Design review: a minibinder for an archaeal Roadblock/LAMTOR2 domain-containing protein

Target sequence: MVSKLEMVLKELNTNGNFRASLFSTGTGLVLASQKAEDIDERVVAAMSSLLSDSAYKAREELDLSNLSSMKIKFENDLIIMQNIPMPEEDNQFLLAILGRAPESEEVEKYYDDLIQWAVDNAKEDLRKLSSI

Starting binder sequence: MNLELDLTGISKEDIRKVAEAGRRGEFSEEENRLIARLAKMALAGSKSFREFVKKYGEDRTTQAFAETFVIAAMFVEWLSN

Folding the sequences together gives this model.
Amino acid sequence: MVSKLEMVLKELNTNGNFRASLFSTGTGLVLASQKAEDIDERVVAAMSSLLSDSAYKAREELDLSNLSSMKIKFENDLIIMQNIPMPEEDNQFLLAILGRAPESEEVEKYYDDLIQWAVDNAKEDLRKLSSI
Amino acid sequence: MNLELDLTGISKEDIRKVAEAGRRGEFSEEENRLIARLAKMALAGSKSFREFVKKYGEDRTTQAFAETFVIAAMFVEWLSN
């Protein structure tokens, strides 16, 4: 029944060649996830753990209330955490992506466009979940 | 605001060490120093991280992001295997 969010993630991963992605609540509860077939199941679990005890939790310690996204770049890998605020519902969600380091600024801009597309296409379903 | 952390200079060996500390859930003094080195790498390579350090100080910022560095290393280490 959460297949629409998973379809958004599947399309996101296909178009961005991402290894894994997930949507979660602001407290780290995973709502949907997708991974490439060759990716270890522990990767998804680590993404969930990241969201539950991660930099967004550290926001309260540093007063980072305006943080909308975080990217962590390694030589070959990229981790993206995108905040999805739902201010009318007094709620927020997160999109987390584990990908490959972009080869150019053009690819990095394409990733930003894909992320925006995924957020736009997920908000309706995320809003429905926040009313439960 | 958007925060970018540039850790492209970390070695695979250091990624492995940080990831192993995260799996244990306990950090030695040596491992805490390694996490502090990751914060210094982010400071050198990331304009947005320098702004956080300027506002909050290096020690407080390092403590606040320590878990993030550990979990990020766990992701990358798992991908390497």
């Amino acid at each position: 029944m959460v297949s629409k969010l998973e379809m958004v993630l599947k399309e996101l991963n296909t178009n961005g060649n991402f290894r894994a992605s997930l949507f979660s609540t602001g407290t780290g509860l995973v709502l949907a996830s997708q991974k490439a077939e060759d990716i270890d199941e522990r990767v998804v679990a680590a993404m969930s753990s990241l969201l539950s005890d991660s930099a967004y939790k550290a926001r309260e310690e540093l007063d980072l209330s305006n943080l909308s996204s975080m990217k962590i770049k390694f030589e070959n890998d990229l981790i993206i955490m995108q905040n999805i605020p739902m201010p009318e519902e007094d709620n927020q969600f997160l999109l987390a992506i584990l990908g490959r380091a972009p080869e150019s600024e053009e690819v990095e801009k394409y990733y930003d466009d894909l992320i925006q597309w995924a957020v736009d296409n997920a908000k309706e379903d995320l809003r429905k979940l926040s009313s439960i | 605001m958007n925060l970018e952390l540039d850790l492209t200079g970390i070695s695979k060996e250091d990624i492995r060490k940080v990831a192993e500390a995260g799996r244990r859930g306990e950090f030695s003094e040596e491992e805490n120093r390694l996490i502090a080195r990751l914060a210094k790498m982010a400071l050198a390579g990331s304009k947005s991280f320098r702004e956080f350090v300027k506002k909050y100080g290096e020690d407080r910022t390092t403590q606040a992001f320590a878990e993030t560095f550990v979990i990020a290393a766990m992701f990358v280490e798992w991908l390497s295997n």

All structures and effects on binding described here are computed predictions, not laboratory measurements.

1. The first step makes the binder mutations p.Tyr56Trp and p.Val76Arg. Tyr56, in helix 3, rests on target Leu62 and hydrogen-bonds to its backbone; Val76, in helix 4, touches target Phe74 and Asp77. The prediction: essentially no change in binding, so the starting design remains the baseline. Trp56 trades the hydrogen bond for contact with target Leu64, and Arg76 forms a salt bridge with target Glu75, so gains may offset losses.

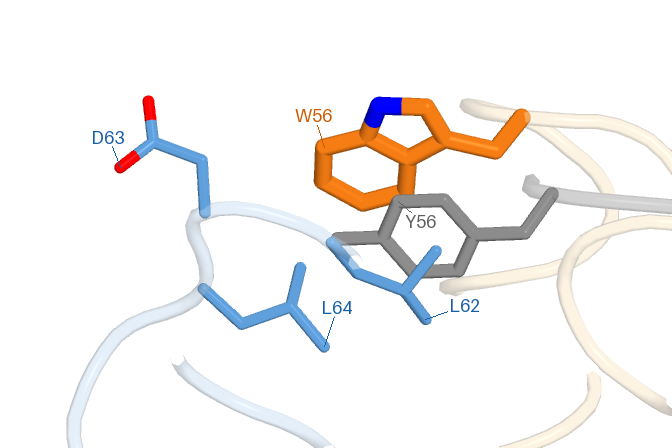
Binder p.Tyr56Trp beside target Leu62, Asp63 and Leu64, with the old side chain gray, the new one orange and target residues blue. These views use one predicted model apiece and draw its polar contacts as dashes; some don't hold up in repeat predictions, and the text doesn't count them.

2. Mutation p.Leu3Ile changes a strand residue lying against target Met70, and p.Phe65Ile replaces a helix 4 ring touching target Leu62 and Met70. With both, the modelled complex seems far more loosely bound, and they are dropped. Ile3 preserves the backbone pairing with the target's strand, but Ile65 has no stable contact, making the lost ring the likelier cause.

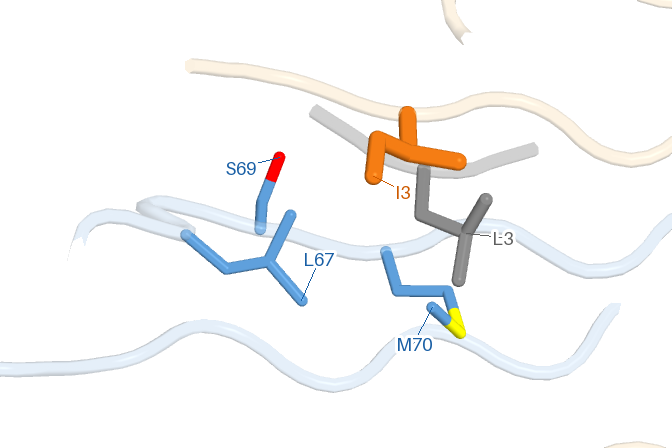
Binder p.Leu3Ile beside target Leu67, Ser69 and Met70.

3. Mutations p.Ile15Ser, in helix 1, and p.Tyr56Ile alter contacts with target Phe74 and Leu62, respectively. This sequence is predicted to bind more loosely and is set aside. Both replacements only graze their partners, the binder shifts, and its Ile71 leaves target Leu50. Smaller side chains may give too little support at either site.

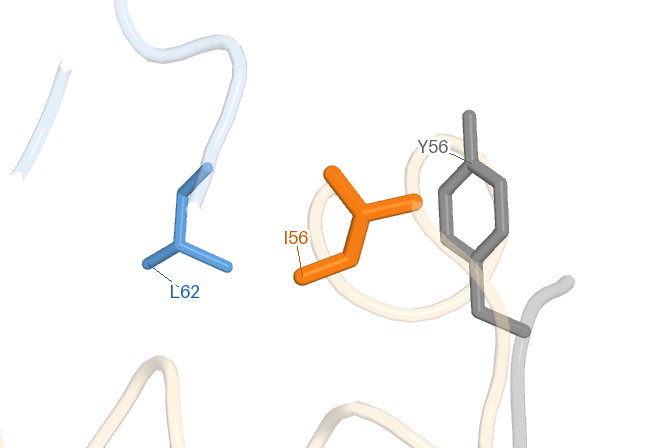
Binder p.Tyr56Ile near target Leu62, with the old binder laid onto the new pose.

4. In helix 4, p.Ala72Gly removes a methyl group facing target Ile72 and Phe74, while p.Ser80Leu replaces a serine with no lasting contact. For predicted binding, the pair is highly beneficial and enters the baseline. Gly72 scarcely meets the target, Leu80 lies on target Phe74, and binder Met1 and Asn2 gain hydrogen bonds. Glycine may let the helix settle differently while leucine adds packing, but their effects are not separated.

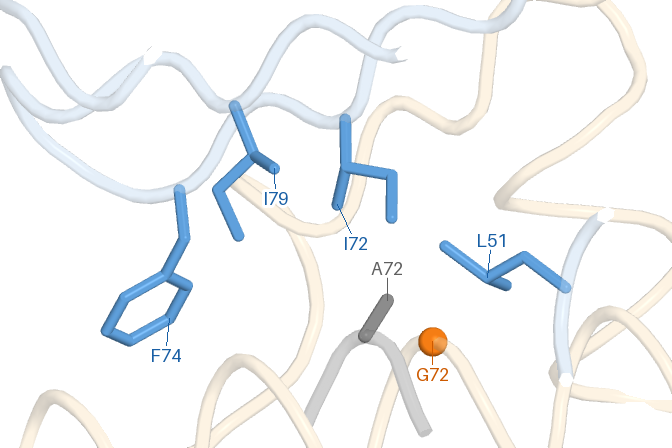
Binder p.Ala72Gly among target Leu51, Ile72, Phe74 and Ile79.

5. Mutation p.Met1Phe changes the strand's first residue, which touches target Leu64 and Leu67; p.Thr8Arg changes a loop residue that skims target Lys73, Phe74 and Glu75. The computed result: no real change in binding, and the baseline stands. Phe1 adds packing against target Ser65 and Asn66, while Arg8 reaches target Phe74. Repulsion between Arg8 and target Lys73, plus lost strand packing, may cancel these gains.

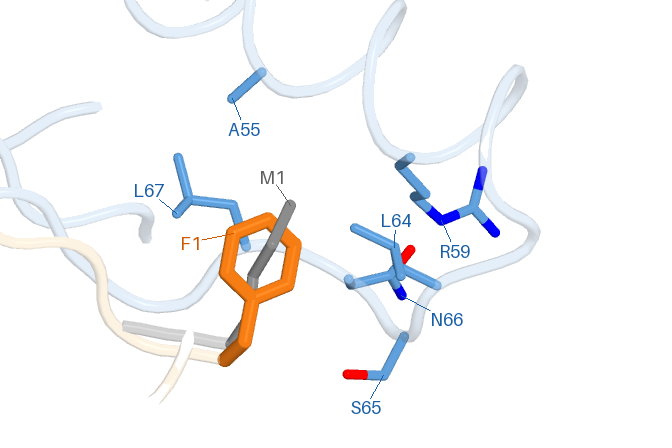
Binder p.Met1Phe near target Ala55, Arg59, Leu64 and Leu67.

6. Next come p.Leu7Met, at a loop contact with target Phe74, and p.Glu67Leu, where helix 4 touches target Ser54 and forms a salt bridge with target Lys57. The modelled complex seems about as tightly bound, and neither is kept. Met7 adds target Ile72, while Leu67 retains only the serine contact, suggesting that the salt bridge is dispensable or compensated.

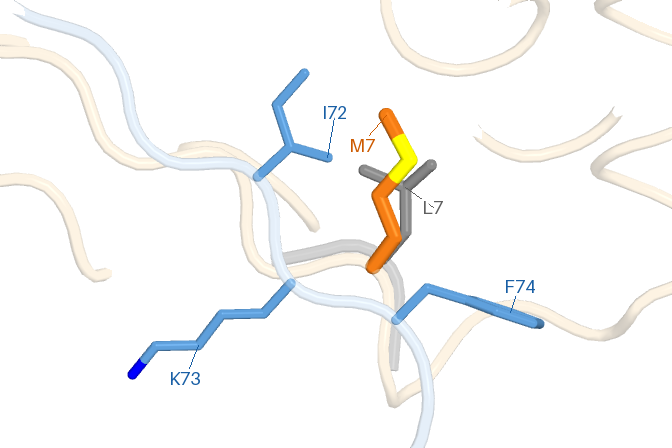
Binder p.Leu7Met beside target Ile72, Lys73 and Phe74.

7. Mutation p.Lys12Tyr replaces a helix 1 lysine that touches target Phe74 and pairs with target Glu75; p.Phe65Asp replaces the ring now against target Ala58 and Leu64. This sequence is expected to bind more loosely and is dropped. The pose shifts, Tyr12 makes no steady contact, and Asp65 pairs with target Lys57 but sits near negatively charged target Glu61. A salt bridge probably substitutes poorly for hydrophobic packing here.

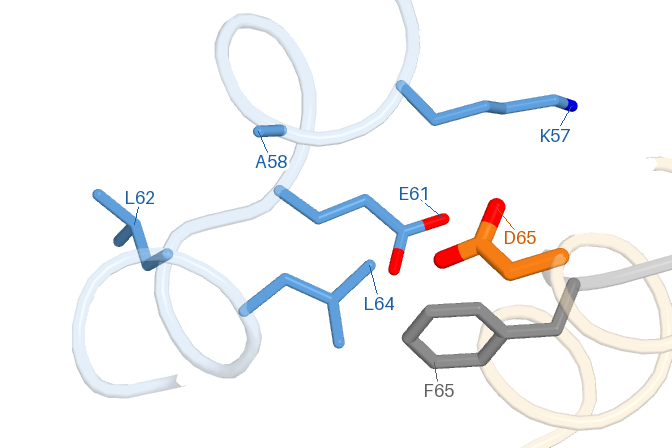
Binder p.Phe65Asp near target Lys57, Ala58, Glu61 and Leu64.

8. Helix 3 receives p.Ser48Thr, at a site without stable contact, and p.Phe52Ala, at a contact with target Leu64. For predicted binding, the pair is beneficial and joins the baseline. Both new residues only brush the target, but binder Met1, Ala64 and Phe65 gain target Ala55, Glu61 and Leu62, respectively. Removing bulk may let neighbours seat better, though neither mutation is tested alone.

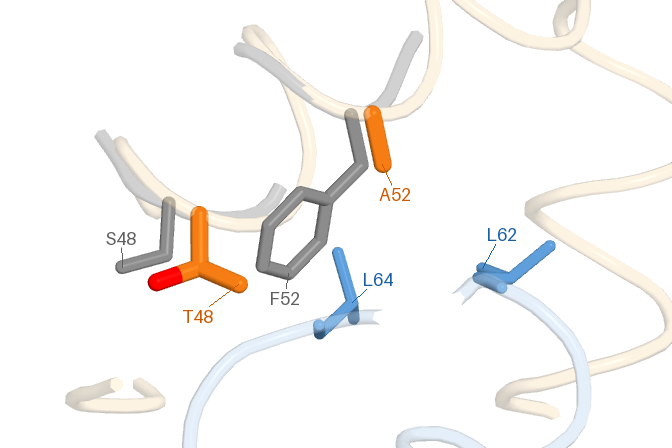
Binder p.Phe52Ala and p.Ser48Thr near target Leu62 and Leu64.

9. Mutation p.Leu3Ile returns, with p.Thr61Ala in helix 4. Leu3 touches target Leu67 and Met70, and Thr61 touches target Leu62. The prediction: much the same binding, leaving the baseline in place. Ile3 keeps the strand contacts, while Ala61 hardly reaches its partner. This tolerance further implicates the loss of binder Phe65 in step 2.

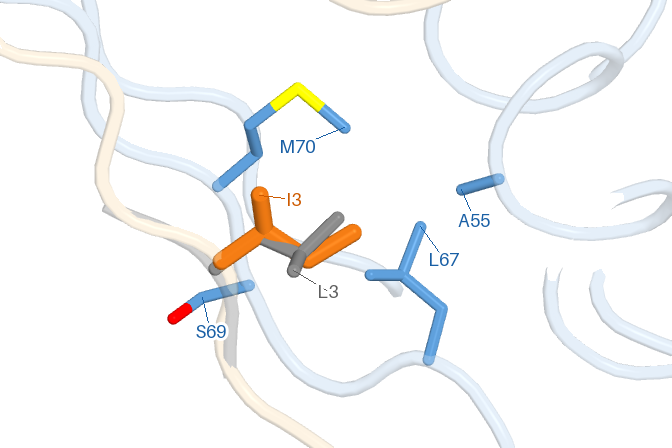
Binder p.Leu3Ile among target Ala55, Leu67, Ser69 and Met70.

10. In helix 4, p.Ile71Val shortens a residue against target Leu50 and Leu51, and p.Leu80Gln makes a neighbour of target Phe74 polar. The computed complex seems about as tightly bound, and the baseline holds. Both replacements keep those partners, so leucine appears unnecessary at binder position 80.

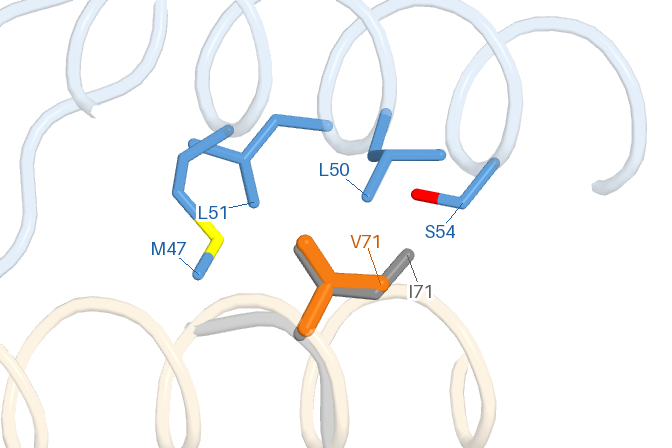
Binder p.Ile71Val near target Met47, Leu50, Leu51 and Ser54.

11. This step combines p.Met1Val and p.Ala64Lys. Met1 reaches target Ala55, Arg59, Leu64 and Leu67; Ala64, in helix 4, faces target Glu61 and Leu62. The sequence is predicted to bind far more loosely and is discarded. Of those methionine contacts, Val1 keeps only target Leu67. Lys64 forms a salt bridge with target Glu61, yet binder Arg60 and Thr61 lose their hold. Lost reach, crowding or both could be responsible.

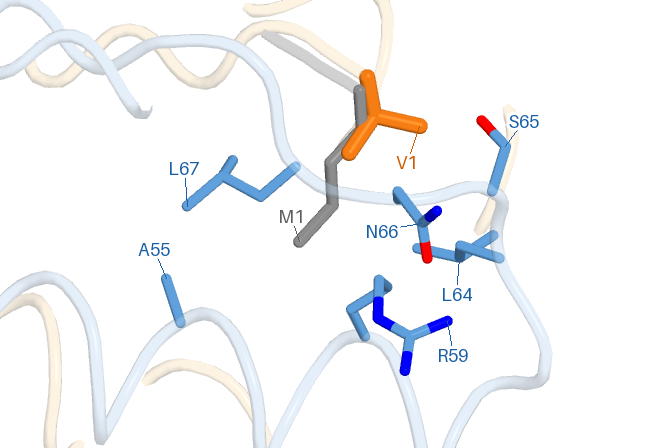
Binder p.Met1Val near target Ala55, Arg59, Leu64 and Leu67.

12. The loop receives p.Leu7Ile and p.Thr8Arg, where Leu7 rests on target Phe74 and Thr8 makes only glancing contact. For modelled binding, the pair is inconsequential and is not kept. Ile7 adds target Ile72, and Arg8 lies along target Lys73 through Glu75. Like-charge repulsion, and binder Lys12 and Ile15 leaving target Phe74, may balance this.

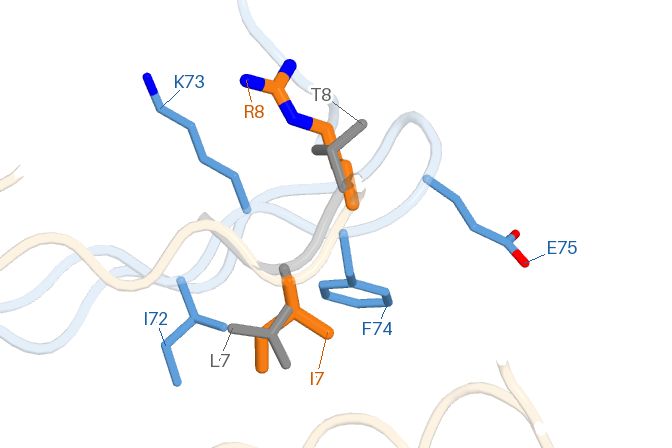
Binder p.Leu7Ile and p.Thr8Arg beside target Ile72 through Glu75.

13. Mutations p.Asn2Arg, in the strand, and p.Thr68Leu, in helix 4, replace hydrogen-bond partners of target Ser69 and Ser54, respectively. The prediction: no appreciable change in binding, and no new baseline. Arg2 pairs with target Asp112 despite nearby target Lys71, and Leu68 meets target Ala55 and Met70, plausibly compensating for the lost bonds.

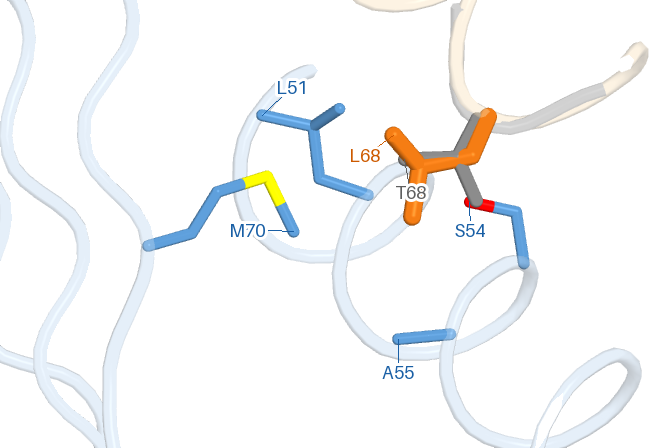
Binder p.Thr68Leu among target Leu51, Ser54, Ala55 and Met70.

14. Mutation p.Leu7Glu puts a charge at the contact with target Phe74, and p.Met74Tyr enlarges a helix 4 residue touching target Met47. With both, the modelled complex seems far more loosely bound, and they are dropped. The binder cannot be placed reliably, so contacts offer no explanation. Burying a charge or accommodating the ring could each be costly.

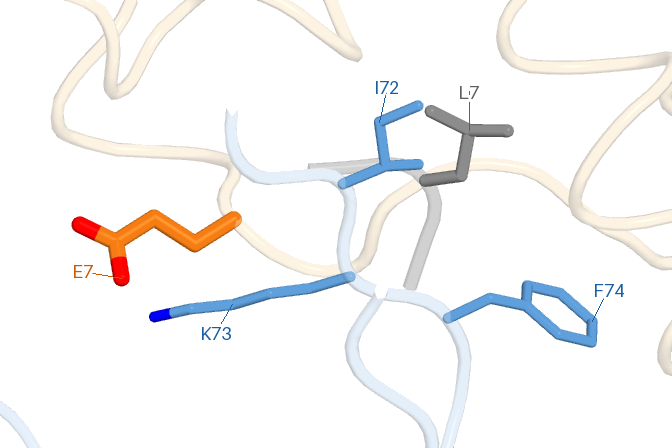
Binder p.Leu7Glu, laid onto the earlier design's pose, near target Ile72, Lys73 and Phe74.

15. Mutation p.Ile15Phe alters a contact with target Phe74; p.Phe75Gln replaces a helix 4 ring nestled among target Val44, Met47, Leu51, Ile79 and Leu98. This sequence is expected to bind more loosely and is set aside. Phe15 finds no stable partner, and Gln75 keeps only target Met47 and Ile79. A polar amide probably fills this hydrophobic patch poorly, although either mutation may contribute.

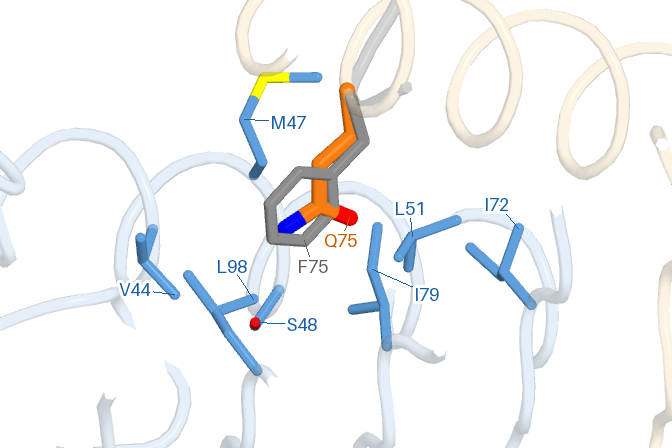
Binder p.Phe75Gln among target Val44, Met47, Leu51, Ile79 and Leu98.

16. Mutation p.Leu5Ile changes a strand residue against target Met70 and Ile72; p.Arg60Leu changes a helix 4 residue touching target Leu62 and hydrogen-bonded to the backbone of target Glu61. For predicted binding, they are inconsequential, and the baseline stays. That hydrogen bond disappears, but both replacements keep their packing, which apparently suffices.

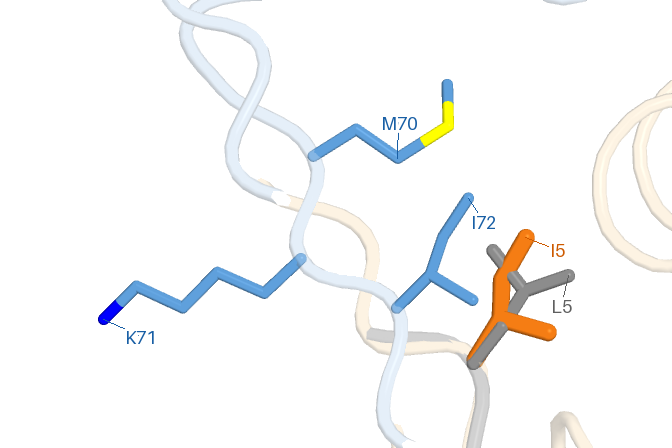
Binder p.Leu5Ile beside target Met70, Lys71 and Ile72.

17. Mutations p.Asn2Ser and p.Thr68Val revisit the hydrogen bonds to target Ser69 and Ser54. The computed result: binding is about unchanged, and neither is retained. Ser2 keeps a hydrogen bond, while Val68 sits against target Ser54, Ala55 and Met70. Valine resembles threonine in shape, suggesting that the hydroxyl is optional.

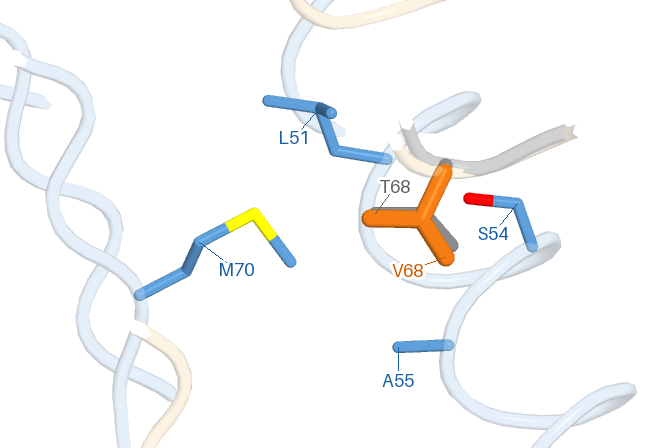
Binder p.Thr68Val among target Leu51, Ser54, Ala55 and Met70.

18. Mutations p.Leu3Tyr and p.Glu67Trp introduce rings where Leu3 meets target Leu67 and Met70, and Glu67 meets target Ser54 and Lys57. This sequence is predicted to bind more loosely and is dropped. Tyr3 adds target Ala55, while Trp67 loses the salt bridge and most contact. Since step 6 tolerates losing that bridge, excess bulk at either site is a likelier cause.

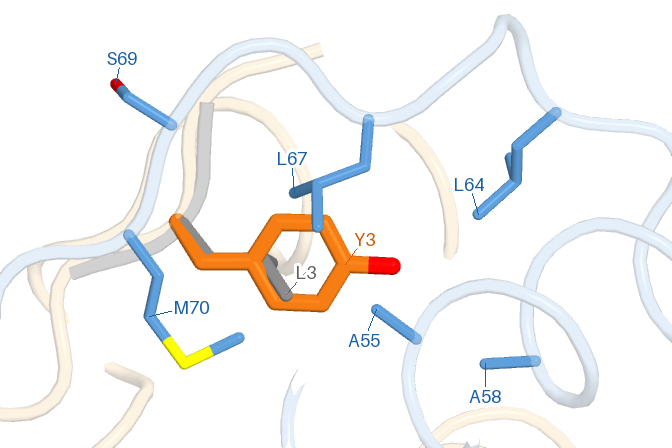
Binder p.Leu3Tyr near target Ala55, Leu67 and Met70.

The best design overall comes from step 8. It carries p.Ser48Thr, p.Phe52Ala, p.Ala72Gly and p.Ser80Leu, and is predicted to bind far better than the start, with a confidently modelled interface.

Final binder sequence: MNLELDLTGISKEDIRKVAEAGRRGEFSEEENRLIARLAKMALAGSKTFREAVKKYGEDRTTQAFAETFVIGAMFVEWLLN

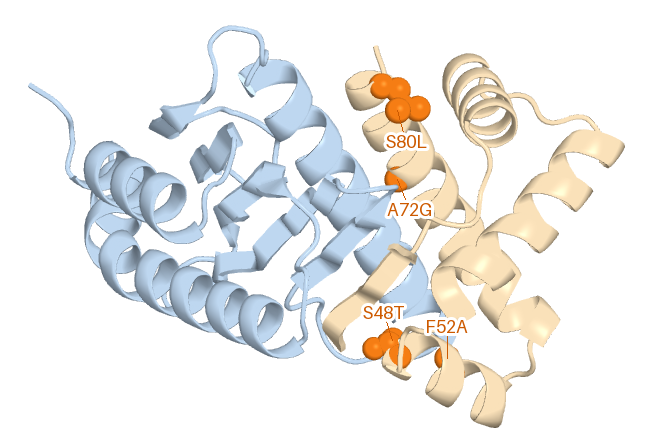
The final complex, with the target pale blue, the binder pale orange and side chains differing from the start as orange spheres.

The predictions favor a binder whose first strand and adjoining loop pair with the target backbone between Asn66 and Lys73. Binder position 1 suits a long hydrophobic side chain (methionine or phenylalanine), while positions 3, 5 and 7 suit leucine or isoleucine against target Leu67, Met70, Ile72 and Phe74.

On the binder's helices, they favor Phe65 against target Ala58, Leu62 and Leu64, Phe75 in the patch around target Met47, an aromatic residue at 56, and aliphatic residues at 15 and 71. Small residues are favored at binder positions 52, 64 and 72, although all this evidence comes from paired mutations. Binder positions 2, 8, 60, 68 and 80 are more permissive, and added salt bridges bring no evident predicted gain. The changes to avoid are those found in variants predicted to be weaker: charge at binder positions 7, 64 or 65, loss of the rings at 56, 65 or 75, a short side chain at 1 or 15, and new rings at 3, 12, 15, 67 or 74.